# Designing a minibinder for a SUKH-4 immunity protein

A tyrosine stands out on this helical site, offering both a ring to lean against and a hydroxyl for hydrogen bonding. It belongs to the target, a SUKH-4 immunity protein from an Actinomycetes toxin-antitoxin system. All structures and binding outcomes here are computed, and none has been checked by experiment.

Target sequence: MANQQQLVDLFGAGNITCLDAEDRELFASAGIVADELFEVGLPDRLVGCFVLEPAAEPEAFDGVRATLDGDEVTLVTLGAPHPDSGLRYYLDPIDGQVVLAELNGGRPRLEVVNSTLGAFVDYLYRIGRFKAFRRDASEDLQADYKDLLIAYLTARDPLAYAQPDNWWPLAVDNL

Starting binder, 64 residues: MIEVEIEETKEGYNIYLEMDVYNKSTGEYEYEKFEKFFPKEYGDYTIEELALMLIMYIESIFRN

Predicted complex (target, then binder):
Amino acid sequence: MANQQQLVDLFGAGNITCLDAEDRELFASAGIVADELFEVGLPDRLVGCFVLEPAAEPEAFDGVRATLDGDEVTLVTLGAPHPDSGLRYYLDPIDGQVVLAELNGGRPRLEVVNSTLGAFVDYLYRIGRFKAFRRDASEDLQADYKDLLIAYLTARDPLAYAQPDNWWPLAVDNL
Amino acid sequence: MIEVEIEETKEGYNIYLEMDVYNKSTGEYEYEKFEKFFPKEYGDYTIEELALMLIMYIESIFRN
């Protein structure tokens, strides 16, 4: 599990956002377990994969009401894959999964992208490490590292890599 | 290019790594060989742990 210091070392201290004690109390009163948002944080951006503050609503950490399997639930917005995307990453507090969905537009499409918030943060961190490695690496080194990265990501969260057309395989392939 | 051989023993893993490393003095990549032992502390490594260990080892060599 990646920790806050690892994210700070990789992305820079000014580029990591953690929720504060006031937000922790709000989440606790709502029964939402999201320790990583308070103890680790999220990077401001990982080009090709994640942006914390997209151009439009919903914004990071907004609660969004949705109906899943007939039950009304409040999802926690985590960010978006791109600044102008209509898609958002959401934490589903019932199952602890991270989903990628476009809830506006009348026909919600939803993919579970990670089994847990911790896995989602690990993915951001490890993909970020790959991007840092490749800046100074030859194409052959990049390709070999990427193979090891995919092996790690698959073992870390098999659900994320279950199908070749899942979000994470597609996003990592386009790096 | 990265070439890896893993030798598992009762006590841990011998990692034999060969890869191109950038030599600042010459401005060229040089193919070098590395060897390191990683002890088992709490039993066998999972595939996740092995993959991470290799990634971290490669990073440590590349950054040095």

That tyrosine is Tyr145. The binder meets the site mainly through its helix, helped by Ile2 near the N-terminus and Tyr29 on a strand. Each variant is compared with the working design, the best so far. Replacements are always in the binder, and the partners they touch are target residues.

## Ile47Val and Glu59Ser

Both positions are helical. Ile47 grazes Ala155, while Glu59 forms a salt bridge with Arg129 and both touches and hydrogen-bonds to Tyr145. The variant is predicted to bind worse. The binder docks differently, and neither new residue holds a contact. Serine probably lacks the reach and charge to stand in for glutamate.

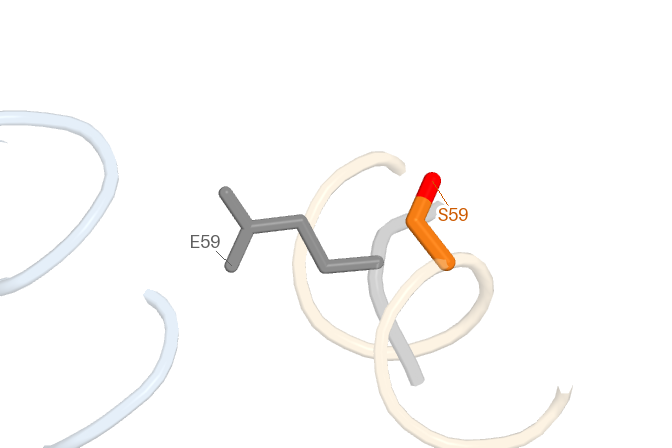
Glu59Ser, with the old binder overlaid on the new placement and no target residue near enough to draw; close-ups show old side chains gray, new ones orange and target residues blue. These views use one predicted model apiece and draw its polar contacts as dashes; the description keeps to bonds found in a majority of the models.

## Ile2Phe, Glu48Tyr, Ile55Leu and Glu59Asn

Ile2 touches Leu141 and Asp144, hydrogen-bonding to the latter through its backbone. On the helix, Glu48 lies against Tyr152, Ala155 and Arg156, Ile55 against Tyr145 and Leu148, and Glu59 pairs with Arg129. Predicted affinity decreases sharply, and no reliable complex emerges. Losing both salt bridges, Glu48 to Arg156 and Glu59 to Arg129, may contribute.

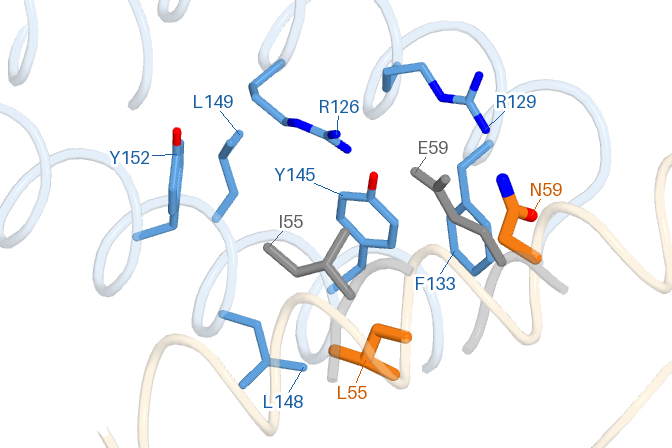
Ile55Leu and Glu59Asn overlaid on the earlier complex, near Arg129, Tyr145 and Leu148.

## Met1Trp and Glu48Leu

Met1, in the terminal loop, only brushes Asp140, Leu141 and Asp144, whereas Glu48 pairs with Arg156. This combination is expected to hurt badly. The binder relocates, leaving both new residues without lasting partners. The lost charge or the bulky indole could be responsible.

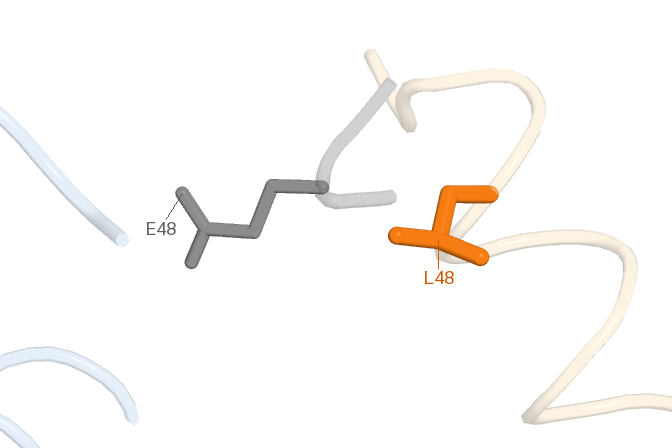
Glu48Leu, with the old binder overlaid on the new placement and no target residue within drawing range.

## Met1Lys and Ile2His

Here the lightly engaged Met1 changes along with Ile2, which rests on Leu141 and Asp144. Predicted binding is greatly reduced, and the binder cannot be placed with confidence. Although nearby aspartates might seem to suit lysine, a more polar terminus may give up useful hydrophobic contact.

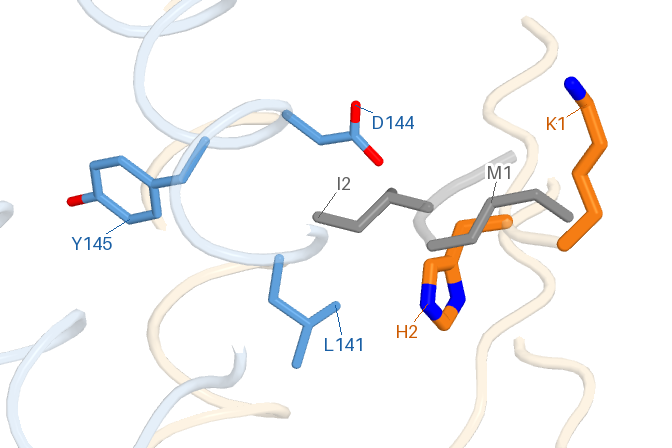
Met1Lys and Ile2His overlaid on the earlier complex, beside Leu141, Asp144 and Tyr145.

## Met1Phe and Phe62Leu

Met1 skims the site's edge, while Phe62, at the helix end, contacts Phe133, Asp136, Ala137 and Leu141. The variant is predicted to bind far worse, with no trustworthy docking. Leucine may cover this patch less well than a flat ring, though Met1Phe could share the blame.

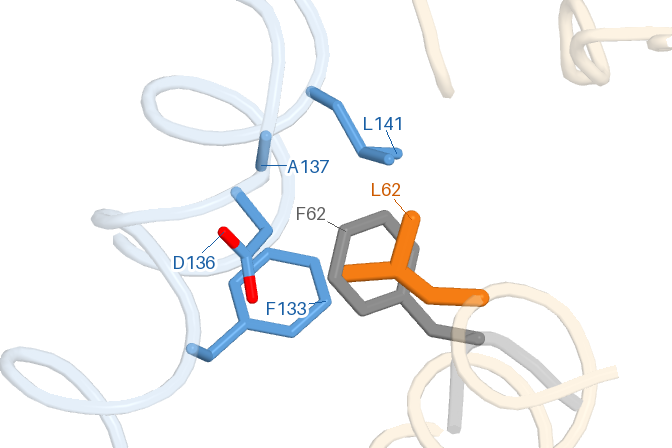
Phe62Leu with Phe133, Asp136, Ala137 and Leu141.

## Ile55Leu and Glu59Tyr

Ile55 and Glu59 sit a helical turn apart, and both touch Tyr145. Predicted affinity decreases. The binder adopts another arrangement in which neither replacement keeps a contact. Tyrosine can hydrogen-bond but offers Arg129 no negative charge, a plausible cost.

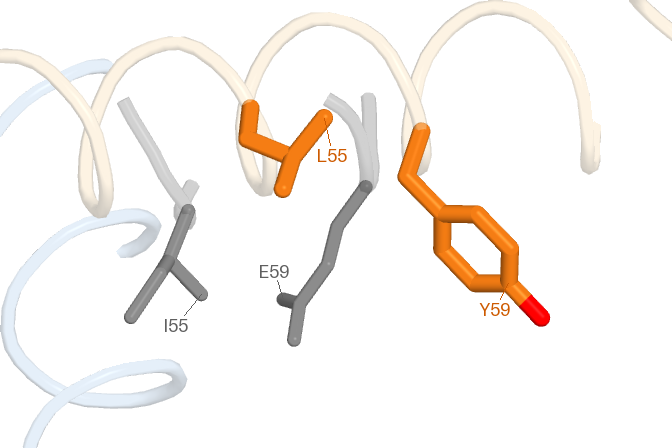
Ile55Leu and Glu59Tyr, with the old binder overlaid on the new placement and no target residue close enough to show.

## Ile47Met and Glu59Lys

Ile47 has only a glancing contact with Ala155, and Glu59 links Arg129 and Tyr145. These replacements are expected to hurt severely. Both lack steady partners in a changed docking. In the original arrangement, lysine would probably repel Arg129.

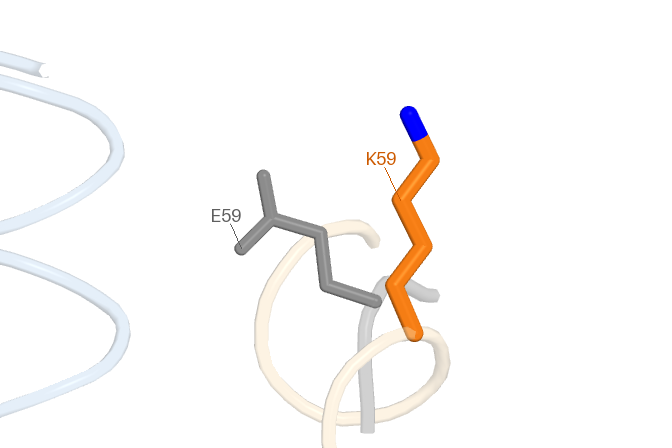
Glu59Lys, with the old binder overlaid on the new placement and no target residue nearby to draw.

## Leu52Gly, Glu59Pro, Phe62Leu and Arg63Met

Helical Leu52 lies against Arg126 and Tyr152, Glu59 holds Arg129, and Phe62 covers the Phe133 patch. Arg63, in the following loop, has no regular partner. Predicted binding is much reduced. The binder sits differently, and of the new residues only Gly52 even grazes the target, at Ala155. Several contacting side chains disappear together, and glycine and proline may also weaken the helix.

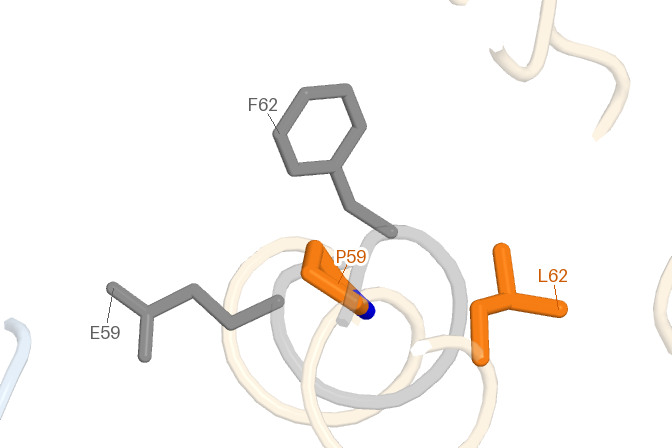
Phe62Leu and Glu59Pro, with the old binder overlaid on the new placement and no target residue in range.

## Met1Leu, Ile55Glu, Phe62Ile and Arg63Met

Ile55 rests on Tyr145 and Leu148, and Phe62 on Phe133 and its neighbors. Met1 contributes little contact and Arg63 nothing steady. Predicted affinity decreases steeply. In a different docking, Glu55 forms salt bridges with Arg126 and Arg129 and Met63 touches Ala155 and Arg156, while Leu1 and Ile62 are unengaged. The new charge pairs apparently cannot make up for the lost hydrophobic fit.

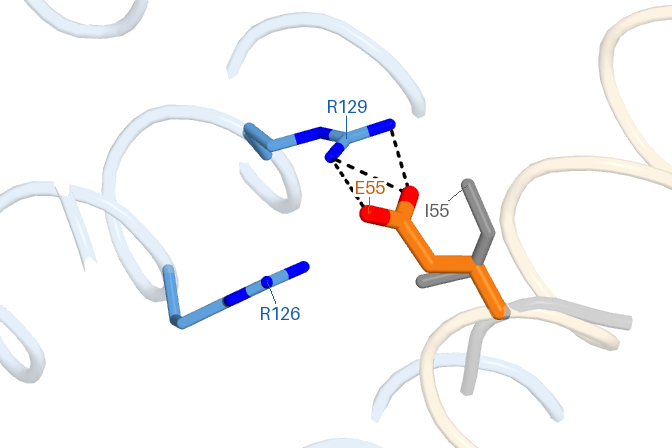
Ile55Glu beside Arg126 and Arg129, with the old binder overlaid on the new placement.

## Ile2Val, Glu48Ile, Glu59Asp and Arg63Lys

Ile2 contacts Leu141 and Asp144, Glu48 and Glu59 pair with Arg156 and Arg129, and Arg63 is free. The variant is predicted to bind much worse. The binder moves, and none of the replacements finds a stable partner. Aspartate keeps the charge but may be too short, although the other changes obscure its role.

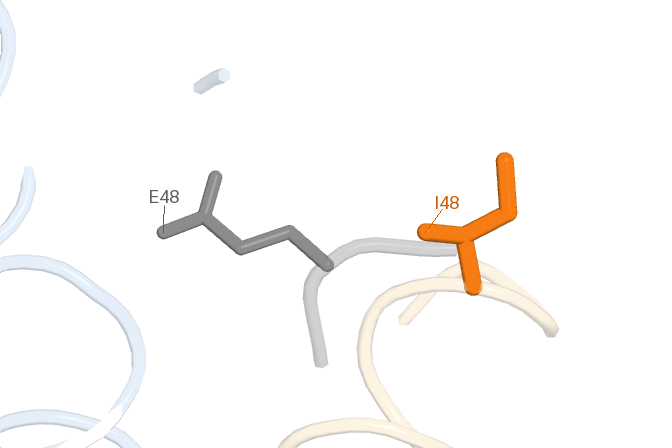
Glu48Ile, with the old binder overlaid on the new placement and no target residue near enough to appear.

## Leu54Pro and Ser60Glu

Within the helix, Leu54 touches Leu148, and Ser60 has no steady target contact. Predicted binding is improved, and this becomes the working design. Pro54 still meets Leu148, while Glu60 stays unengaged.

The binder shifts. Ile2 trades Leu141 for Leu148, Ile55 gains Tyr152, and Phe62 leaves Asp136. Tyr29 loses its hydrogen bond to the Asp136 backbone and settles against Asp140. Proline usually disrupts helices, but here it may reshape the binding face usefully. Neither replacement is tried alone, so the credit is uncertain.

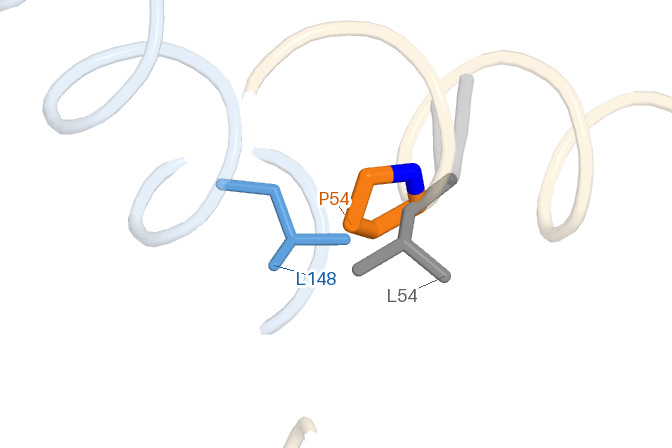
Leu54Pro next to Leu148.

## Tyr42Lys, Ile47Lys, Ile55Val and Ile58Phe

Tyr42, in a loop, has no lasting partner, and Ile47 brushes Ala155. Helical Ile55 and Ile58 now both touch Tyr145 and Leu148, with Ile55 also reaching Tyr152. The set is expected to help, and all of it enters the working design.

Phe58 keeps Tyr145 and Leu148 and adds Phe133, Leu141 and Asp144. Val55 gives up only Tyr152, and the lysines change little at the interface. The larger ring filling a mostly hydrophobic surface is the likeliest explanation, though no variant isolates it.

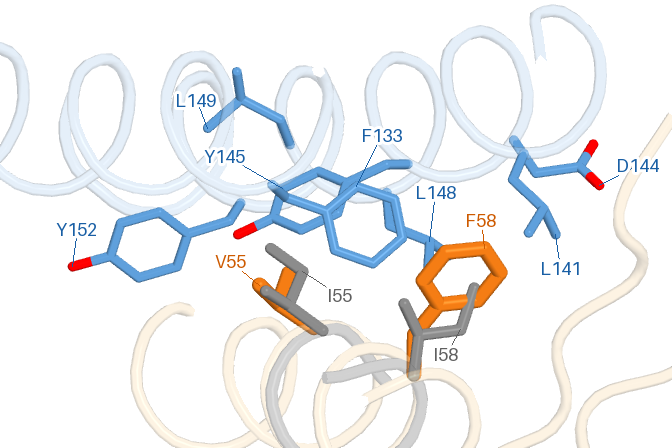
Ile58Phe and Ile55Val among Phe133, Leu141, Asp144, Tyr145 and Leu148.

## Asp20Ala and Glu48Asp

Asp20, on a strand, makes no steady contact. Glu48 now touches Ala155 and Arg156 without a salt bridge. Predicted binding is essentially unchanged, so the working design stays. Ala20 is also unengaged, while Asp48 keeps both neighbors and adds Tyr152. This edge seems to accept either acidic side chain.

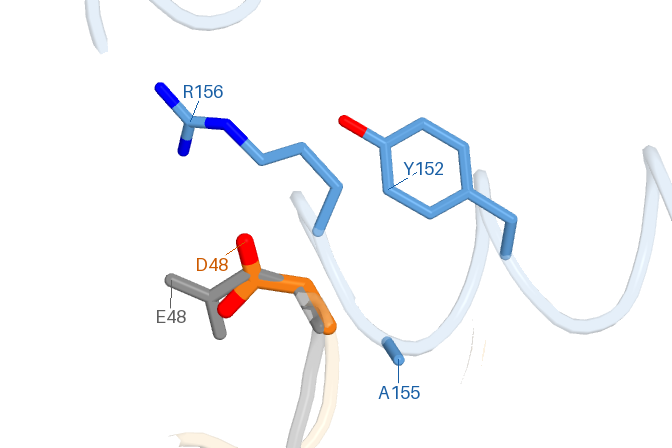
Glu48Asp with Tyr152, Ala155 and Arg156.

## Asp20Ser, Tyr29Phe, Pro54Leu and Phe58Val

Asp20 is free, Tyr29 hydrogen-bonds to Asp140, Pro54 now just skims Leu148, and Phe58 spans the hydrophobic center. Predicted affinity decreases greatly.

Val58 retains only Phe133, and Phe29, lacking the hydroxyl, loses Asp140. Ser20 and Leu54 graze Leu141 and Leu148, respectively. Ile2 returns from Leu148 to Leu141, Phe62 regains Asp136, and Glu48 recovers its salt bridge. Those contacts apparently cannot offset the losses at positions 58 and 29.

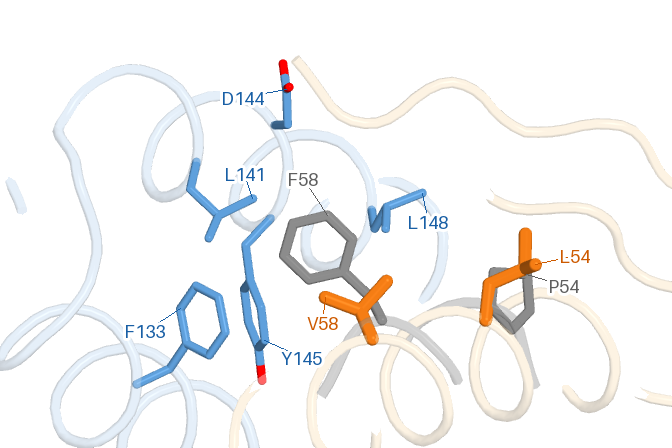
Phe58Val and Pro54Leu near Phe133, Leu141, Tyr145 and Leu148.

## Asp20Ser, Tyr29Trp, Pro54Ala and Glu59Gln

Tyr29 holds Asp140, and Glu59 holds Arg129 and Tyr145, while Pro54 lightly meets Leu148 and Asp20 has no partner. The variant is predicted to bind far worse, and no dependable complex forms. Glutamine keeps glutamate's length without its charge, which may matter, as may the loss of the tyrosine hydroxyl or the proline.

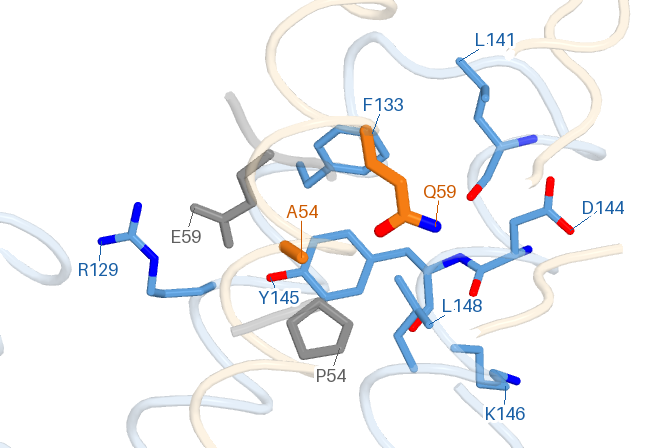
Glu59Gln and Pro54Ala overlaid on the earlier complex, near Arg129, Tyr145 and Leu148.

## Ala51Arg and Leu52Phe

These helix neighbors both touch Tyr152, and Leu52 also meets Arg126. Enlarging them is expected to hurt. Both keep their partners, with Arg51 adding Ala155 and Phe52 adding Arg129. However, Ile2 loses Asp144, including the backbone hydrogen bond, and Glu48 loses Ala155. The extra bulk may disturb how the rest of the binder sits.

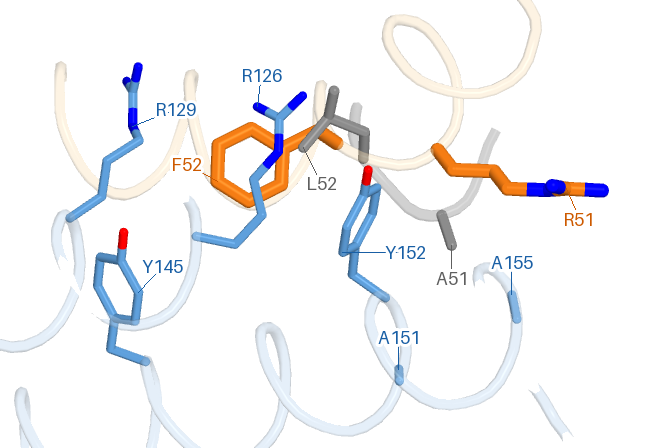
Ala51Arg and Leu52Phe beside Arg126, Arg129, Tyr152 and Ala155.

## The resulting design

The best design carries Tyr42Lys, Ile47Lys, Leu54Pro, Ile55Val, Ile58Phe and Ser60Glu. It is predicted to bind far better than the start, with a confidently modelled interface.

Final sequence: MIEVEIEETKEGYNIYLEMDVYNKSTGEYEYEKFEKFFPKEKGDYTKEELALMPVMYFEEIFRN

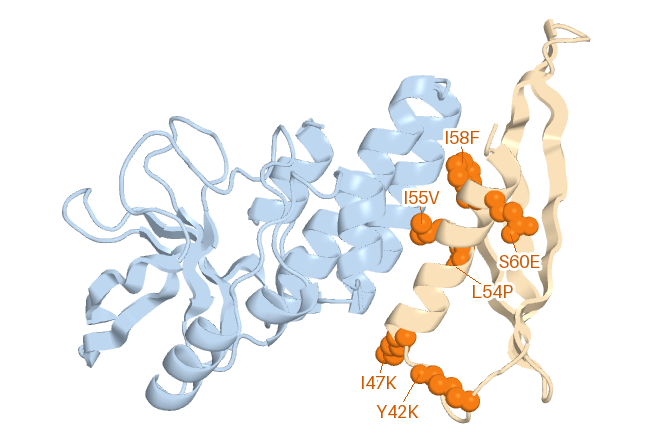
The final complex, with the target pale blue, the binder pale orange and side chains that differ from the start as orange spheres.

## What this target wants

The predictions favor a hydrophobic helix face, with aromatic rings at binder positions 58 and 62 covering the target's Phe133 and Leu141. Phe58 and a compact Val55 also meet Tyr145 and Leu148. Beside them, glutamate at 59 links Arg129 and Tyr145. Every variant replacing it fares worse in the predictions, though always alongside other changes.

Around this center, the models favor Ile2 with its backbone bond to Asp144, a tyrosine at 29 for Asp140, an acidic residue at 48 near Arg156, and Ala51 and Leu52 against Tyr152. Pro54 and Glu60 are best kept together, since their effects are not separated.

The predictions argue against shrinking the rings, removing or reversing the charge at 59, putting a charge at 55, making the N-terminus more polar, or enlarging 51 and 52 together.